# Nanobody variants against Coenzyme PQQ synthesis D from Thermobaculum terrenum

Target: MRLGRVLAVTPDAVPTRREGVSAHSLDEDLVLYPDGGDQAFLLNATAARVWQLLDGRTSLLAASTRIADEYGVDPDEALGDVLELAEYLRDAGLILTDGCVRGAEG

Starting nanobody (numbered sequentially): QVQLQESGGGLVQPGGSLRLSCAASGRIPSDYAVSWFRQAPGKEREFVAVATWSGRSTFYADSVQGRFTVSRDDAKNTVYLQMNSLKPEDTAVYYCAILERRRFFYHVSYWGQGTQVTVSA

Computed backbone of the complex, before any changes:
């Protein structure tokens, strides 16, 4: 892996919400606003629920299972969606993952 | 296709006020959000404010909270940014944006061309 290359998150990752990111209601949606930051990130209600689950103790697989149960959706679809959202949140600097993974797990 | 045009920028003294307008040339779906951003020279574009299409829910960057207000005139298909108690650090090109509500997150679908605001003695 080269510096600056970001790898895909995996279902066994256990992300943590970054310190200093505030969350504010926008109707049923959520605005994430990092301290001292120049950007705001708008999440819909489902993404907001996923955000709440990323507490450093819940794997993305476990989070997706919770989402599938709560919203009555196909578990495989929920996993794909949660992984996509987690990549977005990581790339935006809003969550911390268990370190960078090069996509090749031995 | 939507085009956005900002207006109302100019030169103002510290403590002064300006009202920016953002006129849309096409129909904006009711589930979109409207946001204002600004970009000072040599800096990245930064968030200023967002409002839901209904106008009932808003959120402002800390640097402008209490001084700036977003409003809408649906009949004119126009969004406004009222800027009060302006400071030199508010100097920037201001952009309005229309945000599409996607599956998980909002995406900017349309950007305006920008209007210059300069706050100087």
């Amino acid at each position: 892996m080269r510096l600056g290359r970001v790898l895909a998150v995996t279902p066994d990752a256990v992300p943590t919400r970054r310190e200093g990111v505030s969350a504010h209601s926008l109707d049923e949606d959520l605005v994430l606003y990092p301290d001292g930051g120049d950007q705001a990130f708008l999440l819909n209600a489902t993404a907001a629920r996923v955000w709440q689950l990323l507490d450093g103790r819940t794997s993305l697989l476990a989070a997706s299972t919770r989402i599938a149960d709560e919203y009555g959706v196909d578990p495989d679809e929920a996993l794909g969606d949660v992984l996509e959202l987690a990549e977005y949140l990581r790339d935006a600097g809003l969550i911390l993952t268990d370190g960078c993974v090069r996509g090749a797990e031995g | 296709q939507v085009q956005l045009q900002e207006s109302g920028g100019g030169l103002v003294q510290p403590g002064g006020s300006l009202r920016l307008s953002c006129a849309a040339s096409g129909r904006i779906p009711s589930d979109y959000a409207v946001s204002w951003f600004r970009q000072a020279p040599g800096k990245e574009r930064e968030f200023v404010a967002v409002a839901t299409w209904s106008g009932r829910s808003t959120f402002y960057a800390d640097s402008v909270q209490g001084r700036f207000t977003v409003s809408r005139d649906d009949a004119k298909n126009t969004v406004y940014l009222q800027m009060n108690s302006l400071k030199p650090e508010d100097t920037a090109v201001y952009y309005c944006a229309i945000l599409e509500r996607r599956r998980f997150f909002y995406h900017v679908s349309y950007w305006g061309q920008g209007t210059q605001v300069t706050v100087s003695a």

All structures and binding outcomes below are computational predictions, and none has been measured.

## The CDR loops at the target's strands and helices

A33Y/R103K was predicted to bind better than the starting nanobody and became the working design. In CDR1, where alanine had made no steady contact, binder Y33 rested against target L26 and L42 and hydrogen-bonded to D29. In CDR3, K103 kept the salt bridge to target D81 and exchanged E77 for E84. Either swap may have supplied the gain.

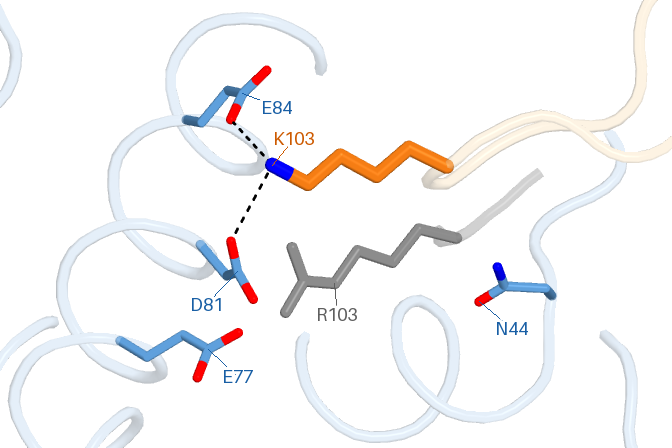
R103K near target N44, E77, D81 and E84, with the old side chain gray, the new one orange and target residues blue. Here and below, any dashes link polar atoms that lie close in one sampled model; the text goes by what most predictions agree on, which may be fewer bonds.

With F59Y, the modelled interaction got weaker. Both rings lay against target H24, V31 and Y33, so the contacts did not explain the loss. The added hydroxyl may have been partly buried without a partner.

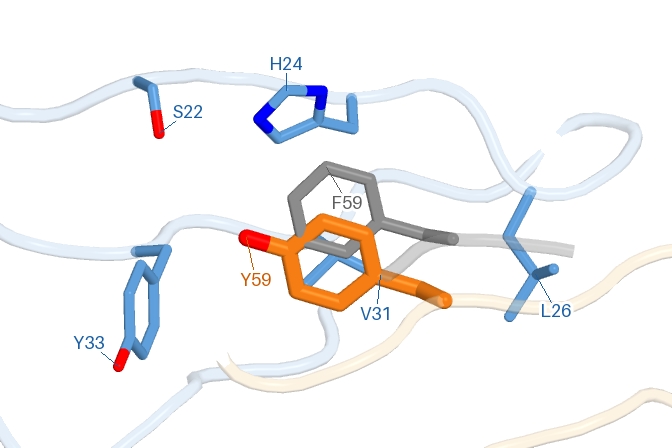
F59Y with target H24, V31 and Y33.

Y33I/T58Y/K103Y was predicted to bind far more weakly. Isoleucine still reached target L26 and L42 but could not hydrogen-bond to D29, and Y103 gave up the salt bridges to D81 and E84. Position 58 remained peripheral, so the lost polar contacts were the likelier cause.

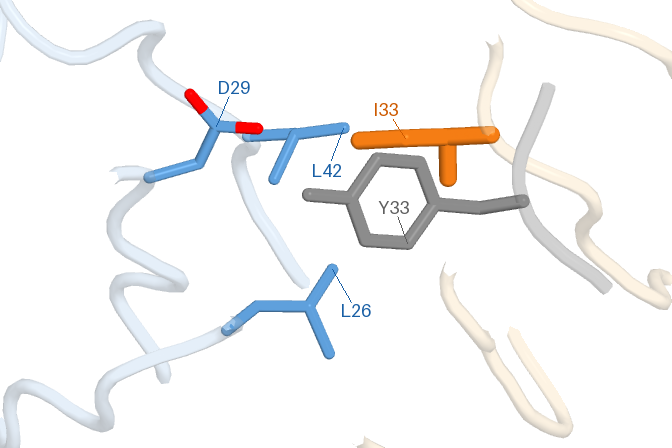
Y33I with target L26, D29 and L42.

The predicted effect of T52E/L99F/R101Y was strongly negative. F99 gained contact with target L42, but Y101 largely withdrew from N44, and E52 put a negative charge beside target D27. Repulsion there was a plausible, though unisolated, contributor.

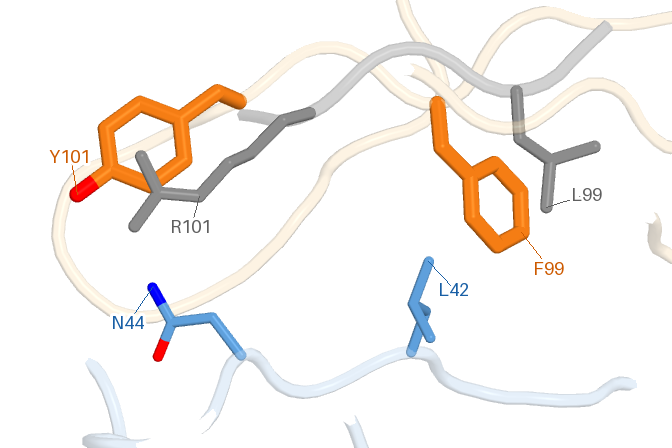
L99F/R101Y with target L42 and N44.

Y33F/T58V/F104W was predicted to be deleterious. Binder F33 kept its nonpolar contacts but lacked the hydroxyl that had bonded to target D29. The larger W104 touched target T46 in place of E84 and Y88, while V58 only grazed L26. As with isoleucine at 33, a decline accompanied loss of that hydrogen bond, although the other swaps may have contributed.

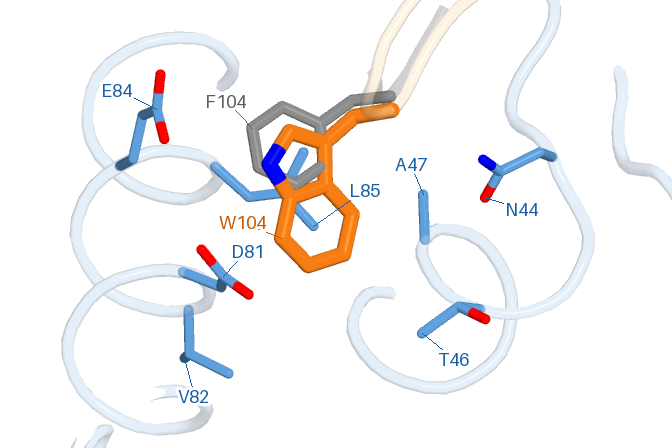
F104W with target N44, T46, A47, D81, E84 and L85.

## CDR3 and the hydrophobic patches

V50S/F105I was predicted to bind much worse, and the complex could not be modelled reliably. Binder V50 had covered target L26, and F105 had nestled among L43, L85, Y88 and L89. Both swaps reduced nonpolar bulk, but their effects could not be separated.

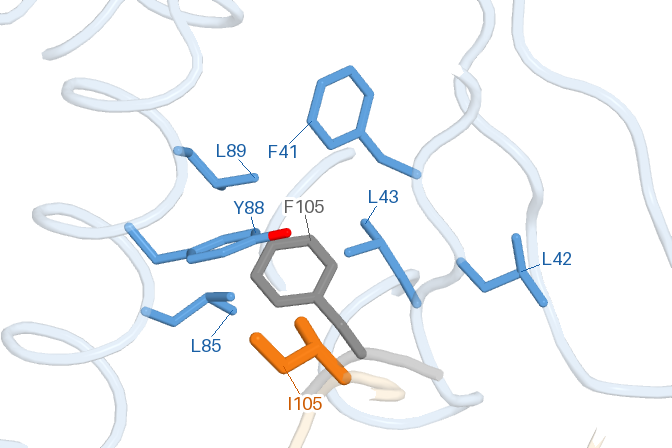
F105I with target L43, L85, Y88 and L89.

L99E/F104L was predicted to be neutral and was not kept. Position 99 only skimmed target L42 with either side chain. L104 preserved the backbone hydrogen bond to target N44 and contact with A47, D81 and L85, gaining T46 while leaving E84 and Y88.

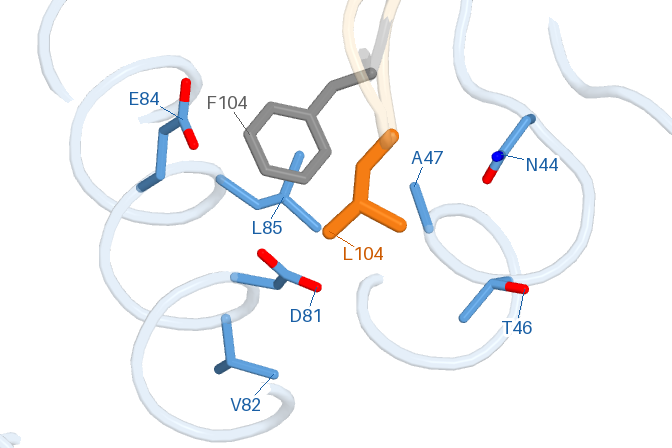
F104L with target N44, T46, A47, D81 and L85.

The modelled interaction became far weaker with S57A/K103N/Y106V. A57 lost serine's hydrogen bond to target D27, and N103 lost the salt bridges to D81 and E84. Binder Y106 had hydrogen-bonded to D29 and the L42 backbone while lying along L42 to N44, whereas valine retained only nonpolar contact with L42. Any of these losses could have mattered.

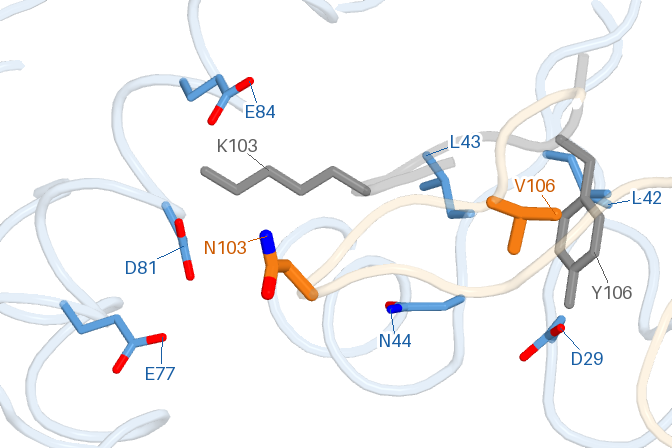
K103N/Y106V with target D29, L42, N44, D81 and E84.

F104L alone left predicted binding essentially unchanged and was set aside. Leucine again held the backbone bond to target N44 and lay against T46, A47, D81 and L85. An aromatic ring therefore appeared dispensable here, and the earlier L99E had probably been neutral too.

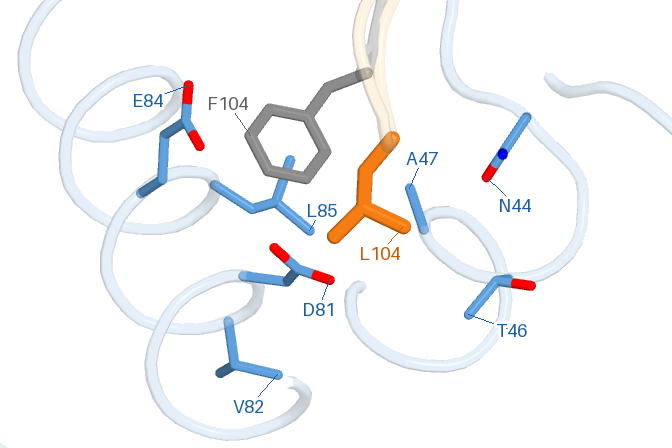
F104L with target T46, A47, D81 and L85.

## CDR3 from position 101 to 107

H107E was predicted to bind more tightly and joined the working design. Neither histidine nor glutamate made steady contact with the target, so the contacts offered no explanation. An indirect effect on the loop's shape was possible.

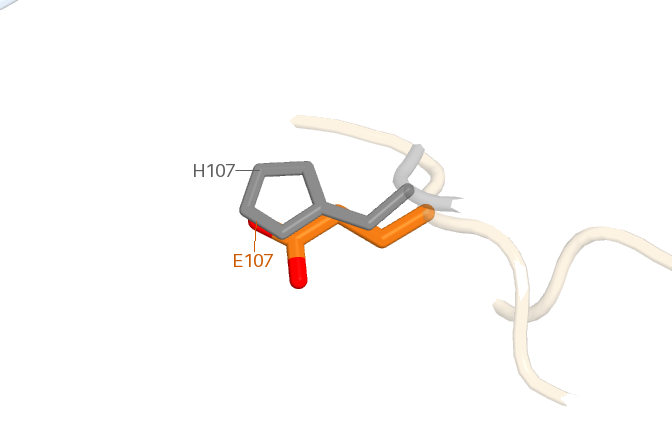
H107E, with no target residue close enough to be drawn.

For F104N/F105Q, the predicted effect was negligible, and the working design stayed as it was. N104 kept its backbone bond to target N44 and added a hydrogen bond to the D81 backbone. Q105 still reached target Y88 but no longer L43 or L85. The new polar contact may have offset the lost hydrophobic ones.

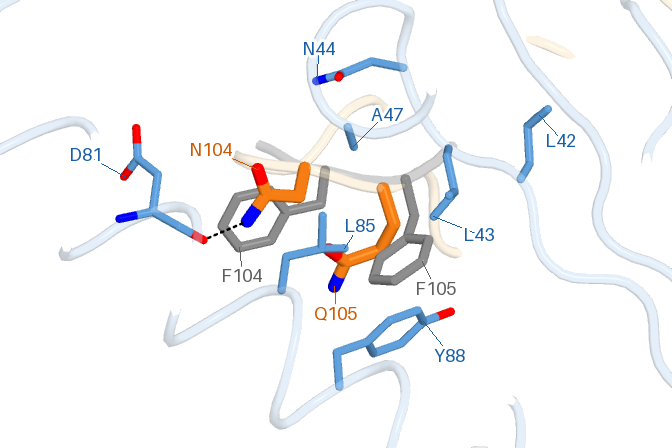
F104N/F105Q with target N44, D81, L85 and Y88.

R101E/F104L/F105Y was predicted to be beneficial, and all three swaps were carried forward. E101 hydrogen-bonded to target N44, which arginine had merely rested against. L104 contacted target T46, D81 and L85, and Y105 kept L43 and Y88 but left L85. Since F104L had been neutral earlier, the gain more likely came from R101E, F105Y or the combination.

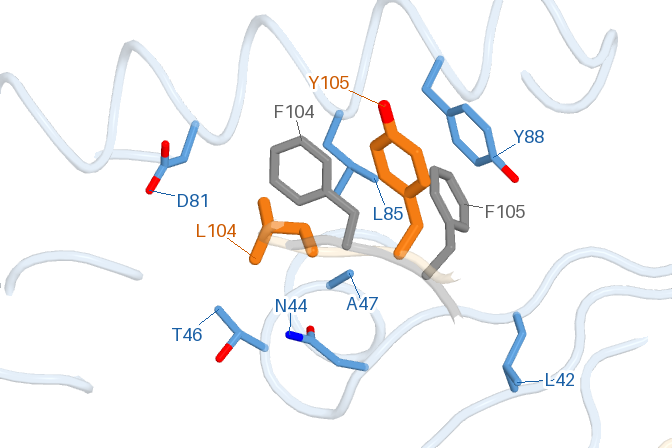
F104L/F105Y with target T46, D81, L85 and Y88.

Y105S was predicted to bind worse. Tyrosine had lain against target L43 and Y88, whereas serine only brushed L42, L43 and N44. Because glutamine had been tolerated in another context, reach toward Y88 seemed more important than the ring itself.

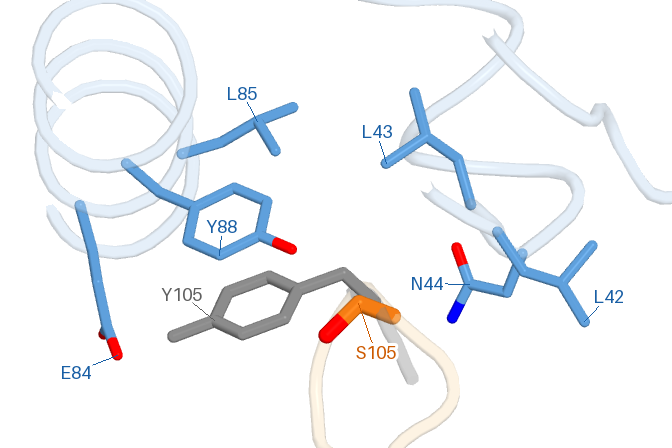
Y105S with target L43, N44 and Y88.

## The acidic contacts and the edge of CDR2

The modelled interaction held steady with R56Y/Y106F, which was not adopted. Position 56 stayed clear of the target. F106 lost the hydrogen bond to target D29 but kept the ring's other contacts and the backbone bond to L42, suggesting that these mattered more than the hydroxyl.

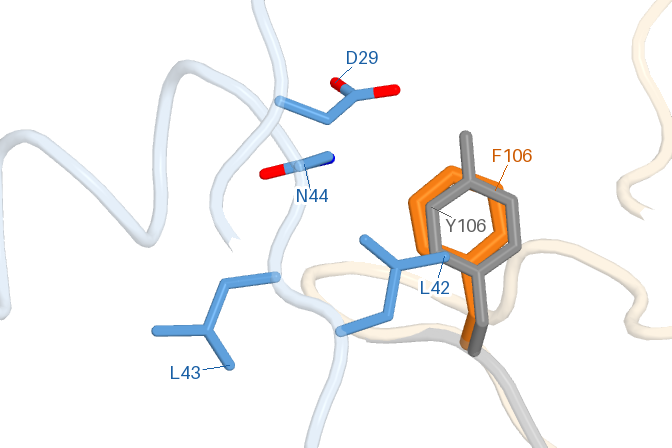
Y106F with target D29, L42, L43 and N44.

K103R/Y105D/E107Y was predicted to be strongly deleterious. R103 maintained the salt bridges to target D81 and E84, but D105 made only glancing contact with L43 and Y88. A short, charged side chain probably suited that nonpolar patch poorly. Y107 made no steady contact, though removing the previously favorable glutamate may have added to the loss.

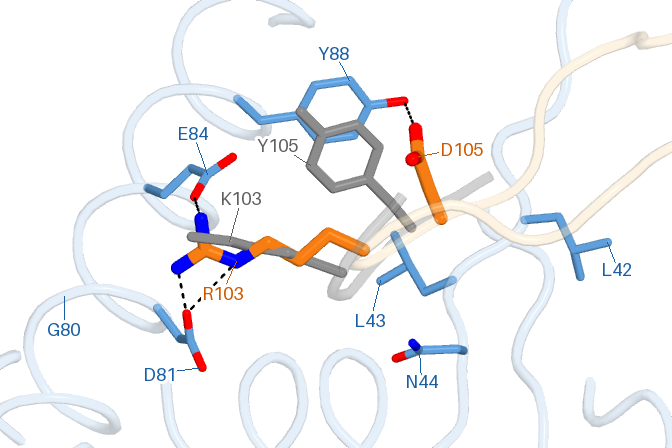
K103R/Y105D with target L43, D81, E84 and Y88.

K103H was predicted to bind about as well as the working design and was not retained. Histidine lost the backbone bond to target N44 and replaced lysine's salt bridges with hydrogen bonds to D81 and E84. Engaging these carboxylates thus seemed possible without a full positive charge.

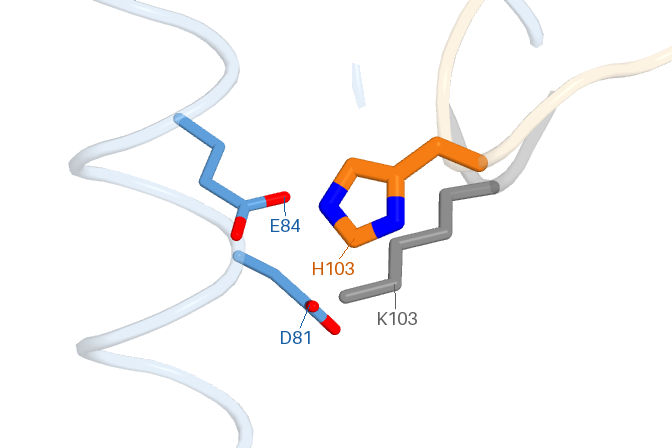
K103H with target D81 and E84.

G55V/T58A had no appreciable predicted effect and was not kept. Position 55 remained away from the target, and position 58 only grazed L26 before and after, consistent with both lying outside the core interface.

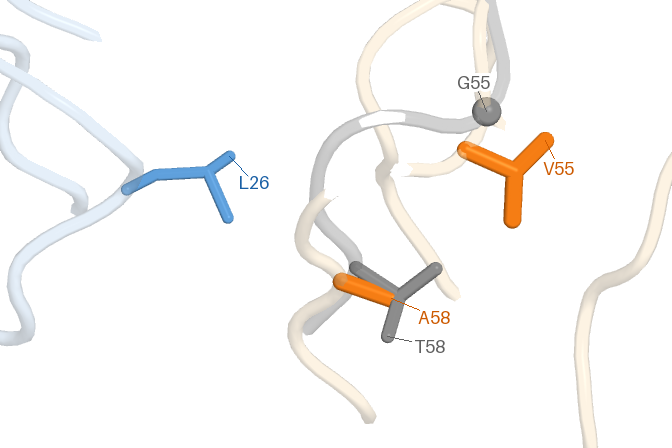
G55V/T58A with target L26.

## The whole interface

The best design overall carried A33Y/R101E/R103K/F104L/F105Y/H107E. It was predicted to bind far more tightly than the starting nanobody, and its interface was modelled with confidence.

Final sequence: QVQLQESGGGLVQPGGSLRLSCAASGRIPSDYYVSWFRQAPGKEREFVAVATWSGRSTFYADSVQGRFTVSRDDAKNTVYLQMNSLKPEDTAVYYCAILEERKLYYEVSYWGQGTQVTVSA

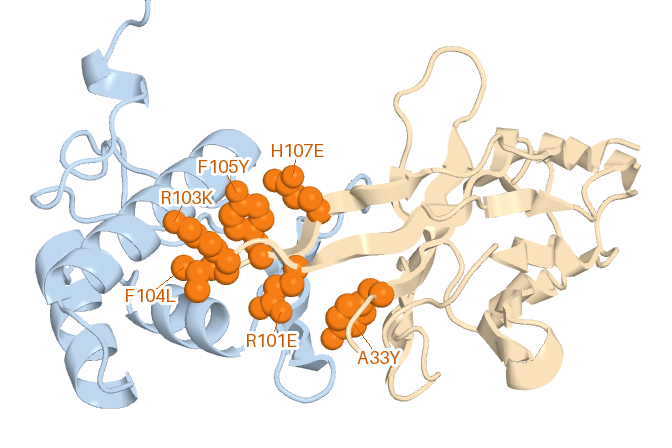
The final complex, with the target pale blue, the binder pale orange and side chains that differ from the start as orange spheres.

The predictions favored a CDR3 whose backbone, at binder positions 104 and 106, paired with target N44 and L42. Position 103 suited lysine or histidine, both able to engage target D81 and E84. Position 104 accepted leucine or phenylalanine, position 105 favored a side chain long enough to reach target Y88, and position 106 suited an aromatic ring. Glutamate was favored at 107, for unclear reasons, and belonged to an improved combination at 101, where it bonded to target N44.

Outside CDR3, the favored designs had tyrosine at binder position 33, spanning target L26, L42 and D29, together with V50 against L26 and S57 bonding to D27. Position 59 preferred phenylalanine to tyrosine. Binder framework residues R45, E46, F47 and D62 contacted target Y33 and D38 to A40 but were never varied, while positions 55, 56 and 58 appeared permissive.

The predictions argued directly against F59Y and Y105S. More tentatively, because these changes came only in combinations, they disfavored aspartate at 105, an acidic residue beside target D27, loss of the hydroxyl at 33, loss of the carboxylate contacts at 103, and smaller side chains at 50 and 106.